The target is prefoldin subunit 2 from Bacillariophyta: MSSATSTTEEPKSQAEIISTYRQMTSDMQGMIQQLTKFEIELNEHRLVEETLTPLDPDRRAFRLVGGVLVERTVREVLPTVKDVRTNLEELVKSVKERLDVKQKETAAWKAKYNIKTQEEVDAVNRQ

The starting antibody Fv, with each chain numbered sequentially: VH: QVQLVQSGAEVKKPGASVKVSCKGSGYTSTSPIFHWVRQAPGQRLEWIGEIYLKVDYEYYNQKFKGRVTLTVDISASTAYMELSSLRSEDTAVYYCARVTRRSIRSYAMAVWGQGTLVTVSS VL: DVVMTQSPLSLPVTPGEPASISCRSSQSLTYNKGNTFLNWYLQKPGQSPQLLIYGASNRASGVPDRFSGSGSGTDFTLKISRVEAEDVGVYYCMQTIDLPFTFGQGTKVEIK

All structures and binding effects here are computed predictions, not experimental findings.

Q: Is it a gain or a loss to put glutamate in place of heavy-chain Asp56, asparagine in place of light-chain Tyr31 and glycine in place of light-chain Asp98?

A: A large predicted loss, so the starting design remains the parent, the design we build on. Asp56 made a backbone hydrogen bond with target Lys37, Tyr31 lay against target Glu97, Asp100 and Val101, and Asp98 paired with target Lys102. The variant cannot be placed reliably, and no single mutation can be blamed.

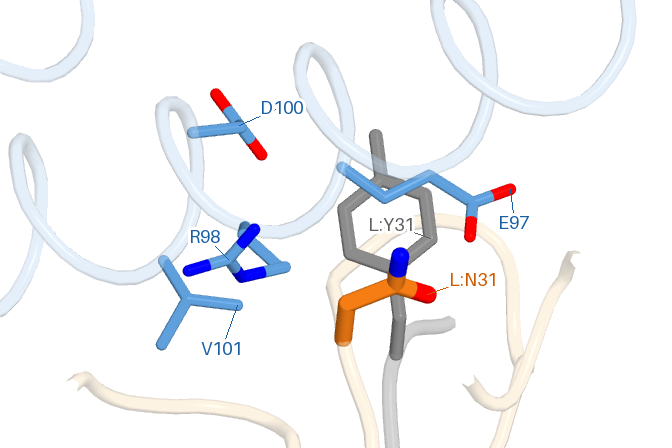
Asparagine (orange) in place of light-chain Tyr31 (gray), overlaid on the parent's pose beside target Glu97, Asp100 and Val101 (blue). Each close-up shows one of several predicted models, with close polar atoms joined by dashes; the text goes by what most predictions agree on, which may be fewer bonds.

Q: Beneficial, detrimental or neutral: serine, leucine and tyrosine in place of heavy-chain Pro32, Ile33 and Lys54?

A: Beneficial, by prediction, and this becomes the parent. Lys54 only grazed target Glu41, whereas Tyr54 rests against target Arg63, Thr80 and Val84. Ser32 and Leu33 contribute little contact, so the ring's broad surface is the likeliest explanation, though untested alone.

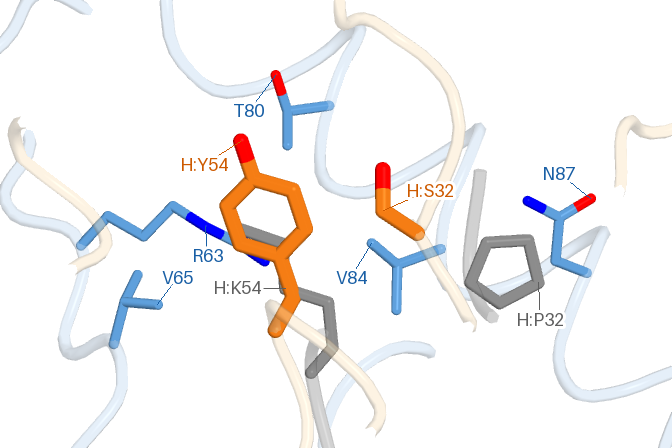
Tyrosine and serine in place of heavy-chain Lys54 and Pro32, with target Arg63, Thr80, Val84 and Asn87.

Q: Are asparagine and histidine in place of light-chain Tyr31 and Asp98 an upgrade?

A: No, a steep predicted downgrade, with no dependable pose. The ring covering target Val101 and the charge pairing with target Lys102 are again removed together, so either could matter.

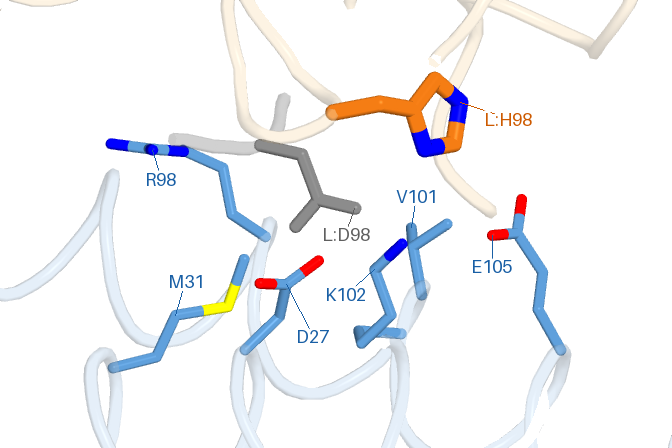
Histidine in place of light-chain Asp98, with target Asp27, Lys102 and Glu105.

Q: Which way do tyrosine and tryptophan in place of heavy-chain Ser29 and Ile104 push binding?

A: Downward, as modelled. Tyr29 loses serine's hydrogen bond to target Asp83. Trp104 keeps target Asn87 and Leu91 but leaves Glu90, which also loses its salt bridge to heavy-chain Arg105. Perhaps the bulkier ring disturbs its neighbour.

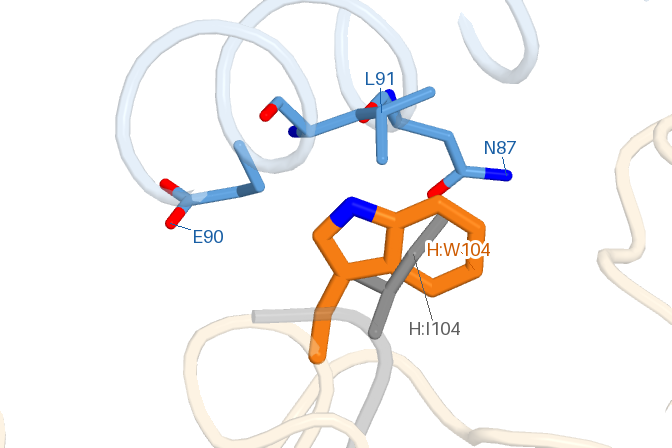
Tryptophan in place of heavy-chain Ile104, with target Asn87, Glu90 and Leu91.

Q: Up, down or flat: binding with phenylalanine and glutamine in place of heavy-chain Tyr57 and Tyr107, and tyrosine in place of light-chain Gln27?

A: Down, in the prediction. The three positions lose hydrogen bonds to target Gln34, Arg98 and Lys102, respectively. Tyr27's new contact with target Val101 apparently cannot compensate.

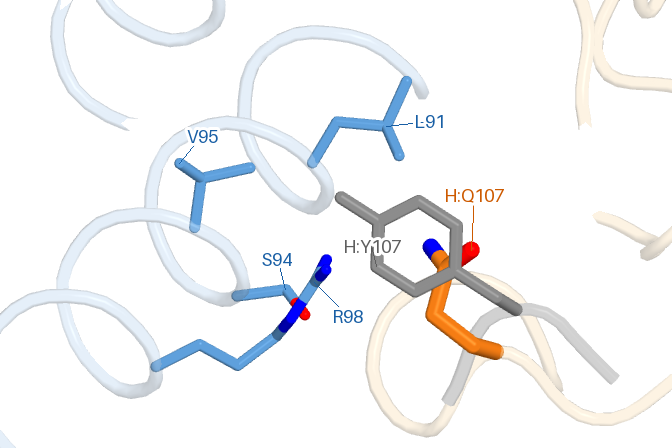
Glutamine in place of heavy-chain Tyr107, with target Leu91, Ser94 and Arg98.

Q: How would you categorise aspartate and tyrosine in place of light-chain Asn32 and Asp98?

A: Affinity-reducing, as computed. Asp32 finds no stable partner. Tyr98 lies against target Val101, Lys102 and Glu105 but gives up the salt bridge to Lys102, suggesting that charge serves better here than bulk.

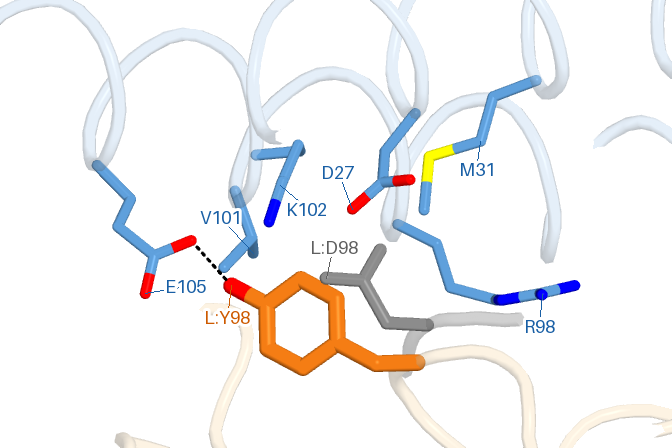
Tyrosine in place of light-chain Asp98, with target Val101, Lys102 and Glu105.

Q: Would you call histidine in place of heavy-chain Ser31, with arginine in place of light-chain Ile97, a gain or a loss?

A: A predicted loss. His31 makes no lasting contact. Arg97 pairs with target Glu105 but approaches the positive target Lys102, and the backbone hydrogen bonds from light-chain positions 96 and 97 to target Arg98 disappear. A new salt bridge may cost more than it brings.

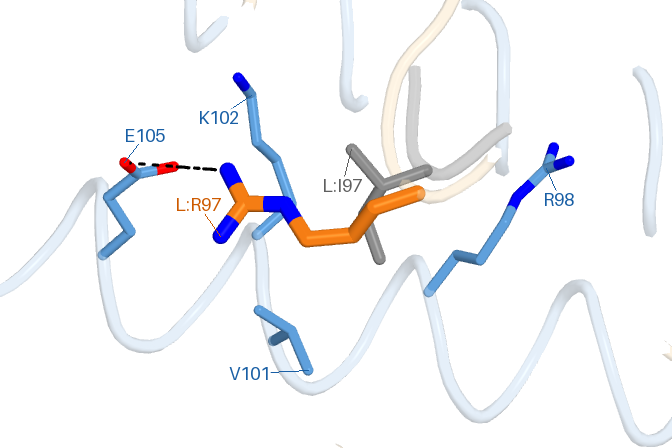
Arginine in place of light-chain Ile97, with target Arg98, Lys102 and Glu105.

Q: Which label fits threonine and lysine in place of heavy-chain Ser31 and Arg105, with arginine in place of light-chain Tyr31?

A: Strongly detrimental, as modelled. Thr31 gains packing against target Asn87, but Lys105 lacks arginine's salt bridges to target Glu90 and Glu97, despite the same charge. Light-chain Arg31 pairs with target Asp100 while nearing target Lys104, a possible repulsion.

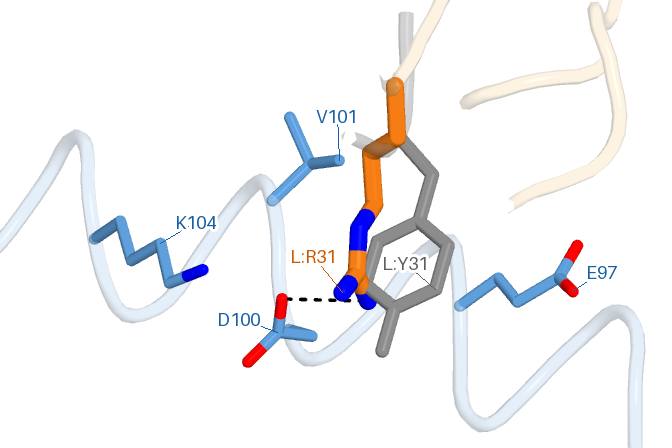
Arginine in place of light-chain Tyr31, with target Asp100, Val101 and Lys104.

Q: Do asparagines in place of heavy-chain Ser31 and Tyr107, with glutamate in place of light-chain Asp98, upgrade the parent?

A: No, the predicted move is sideways, and the parent stays. Glu98 preserves the salt bridge to target Lys102. Asn107 only brushes target Ser94 and Arg98, while Asn31 meets target Asp83. Either Tyr107 is dispensable or its loss is offset.

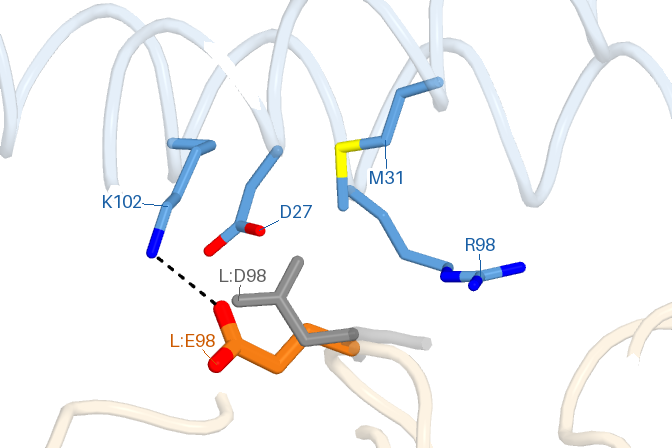
Glutamate in place of light-chain Asp98, with target Asp27 and Lys102.

Q: Where does binding go with aspartate in place of heavy-chain Arg101, and asparagine and glutamate in place of light-chain Tyr31 and Asp98?

A: Sharply downward, by prediction, with no trustworthy pose. Glu98 is tolerated in the previous round, so suspicion falls on losing Tyr31's ring or reversing the charge of Arg101, which paired with target Asp83.

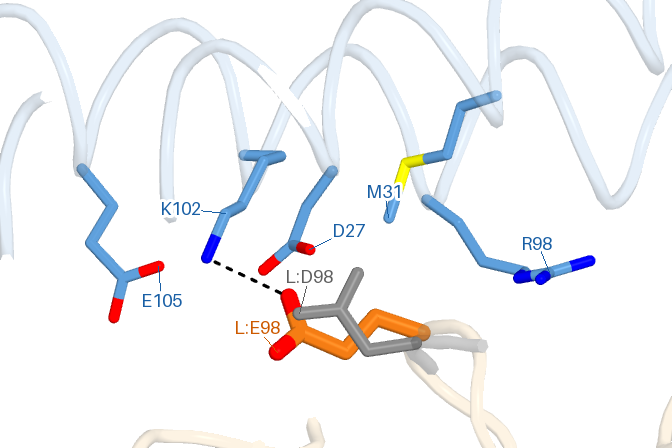
Glutamate in place of light-chain Asp98, with target Asp27, Lys102 and Glu105.

Q: Up, down or flat: binding with serines in place of light-chain Thr30 and Thr36?

A: Up, as computed, and both mutations join the parent. Each removes a methyl group, yet position 30 still only skims target Val101 and position 36 has no regular target partner. The contacts do not explain this gain.

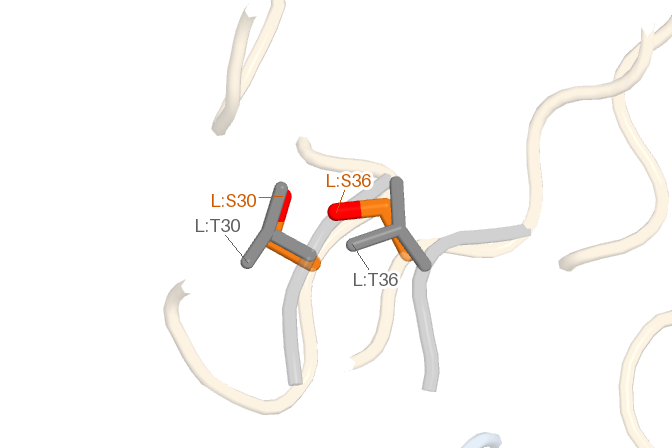
Serines in place of light-chain Thr30 and Thr36, with no target residue near enough to show.

Q: How would you categorise tryptophan in place of heavy-chain Ile104, with phenylalanine and isoleucine in place of light-chain Ser28 and Leu99?

A: Strongly affinity-reducing, in the prediction, and the pose is uncertain. Ser28 had a backbone hydrogen bond with target Glu105, while Leu99 hardly reached the target. Trp104 again accompanies a loss, hinting that the site by target Leu91 prefers something smaller.

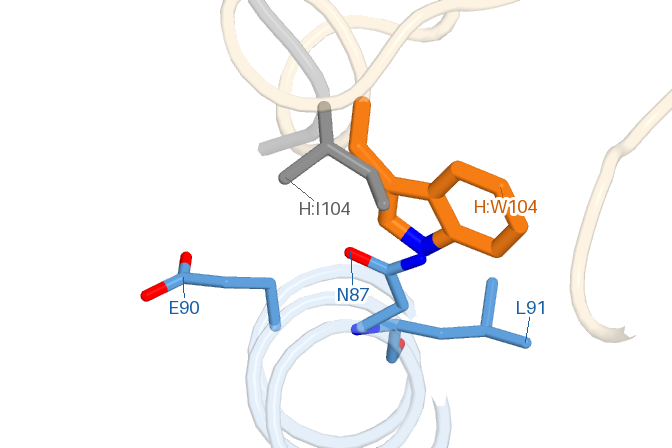
Tryptophan in place of heavy-chain Ile104, beside target Asn87, Glu90 and Leu91.

Q: In your view, are lysine and tyrosine in place of light-chain Asn35 and Leu99 a gain or a loss?

A: A predicted gain, giving a new parent. Where leucine scarcely reached, Tyr99 hydrogen-bonds to target Gln34 and leans on target Arg98, plausibly thanks to its length and hydroxyl. Lys35 trades a hydrogen bond with target Glu97 for packing.

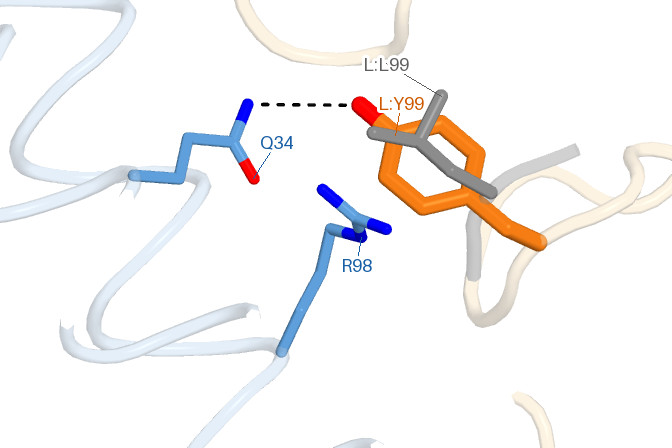
Tyrosine in place of light-chain Leu99, with target Gln34 and Arg98.

Q: Beneficial, detrimental or neutral: methionine in place of heavy-chain Tyr52 and histidine in place of light-chain Phe37?

A: Detrimental, as modelled. Met52 still meets target Phe38 and Leu91, and His37 keeps target Arg98 while hydrogen-bonding to target Glu97. The larger rings may fit better, but the contacts give no clear cause.

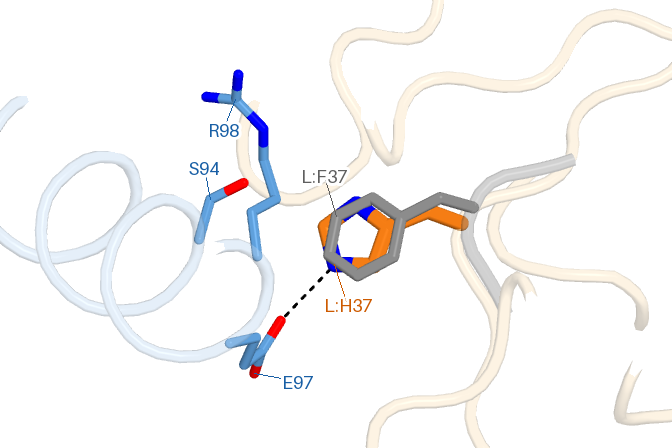
Histidine in place of light-chain Phe37, with target Ser94, Glu97 and Arg98.

Q: Is leucine in place of heavy-chain Tyr107, with tyrosine in place of light-chain Phe101, an upgrade?

A: No, a predicted sideways move, so the parent stands. Both new side chains only graze target Arg98, which loses hydrogen bonds to Tyr107 and the light-chain backbone. Why this costs so little is unclear.

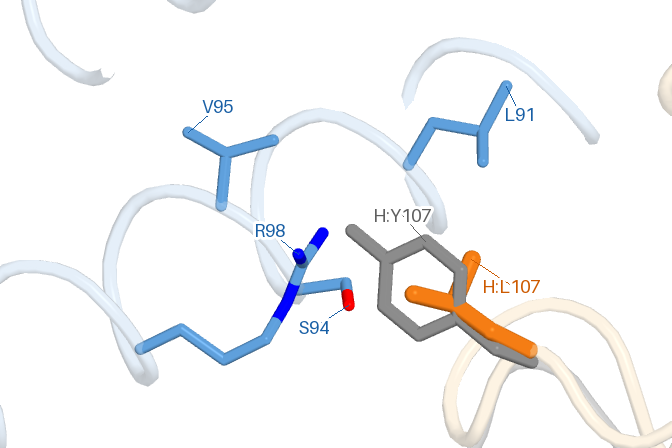
Leucine in place of heavy-chain Tyr107, with target Leu91, Ser94 and Arg98.

Q: Which way do asparagine and tyrosine in place of light-chain Lys35 and Phe101 push binding?

A: Predicted binding stays about level, and the parent is kept. Tyr101 hydrogen-bonds to target Arg98, while Asn35 barely reaches target Glu97. These effects may cancel, or both may be small.

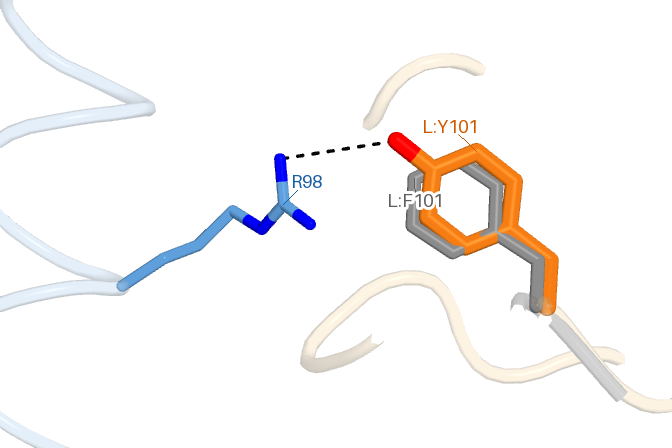
Tyrosine in place of light-chain Phe101, with target Arg98.

The best design, predicted to bind far better than the start, carries heavy-chain Ser32, Leu33 and Tyr54 with light-chain Ser30, Lys35, Ser36 and Tyr99: VH: QVQLVQSGAEVKKPGASVKVSCKGSGYTSTSSLFHWVRQAPGQRLEWIGEIYLYVDYEYYNQKFKGRVTLTVDISASTAYMELSSLRSEDTAVYYCARVTRRSIRSYAMAVWGQGTLVTVSS VL: DVVMTQSPLSLPVTPGEPASISCRSSQSLSYNKGKSFLNWYLQKPGQSPQLLIYGASNRASGVPDRFSGSGSGTDFTLKISRVEAEDVGVYYCMQTIDYPFTFGQGTKVEIK

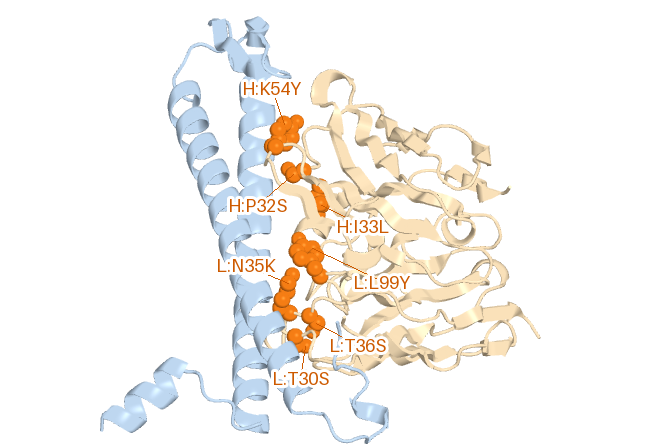
The final complex, with the target pale blue, the binder pale orange and the mutated side chains as orange spheres.

So what does this target want? The predictions favor aromatic and hydrophobic side chains along its helices: heavy-chain Tyr52 and Ile104 around target Leu91, and light-chain Tyr31, Phe37 and Ile97 across target Glu97, Arg98 and Val101. They also favor matched charges, with heavy-chain Arg105 facing target Glu90 and Glu97, and an acid at light-chain 98 facing target Lys102. Tyrosines at heavy-chain 54 and light-chain 99, which turn marginal contacts into close ones, both accompany gains, while heavy-chain 107 seems more forgiving than its contacts suggest.

The predictions argue against replacing light-chain Tyr31, removing the charge at light-chain 98, or introducing arginine at light-chain 97 or tryptophan at heavy-chain 104. Since every round combines mutations, each of these preferences remains an inference.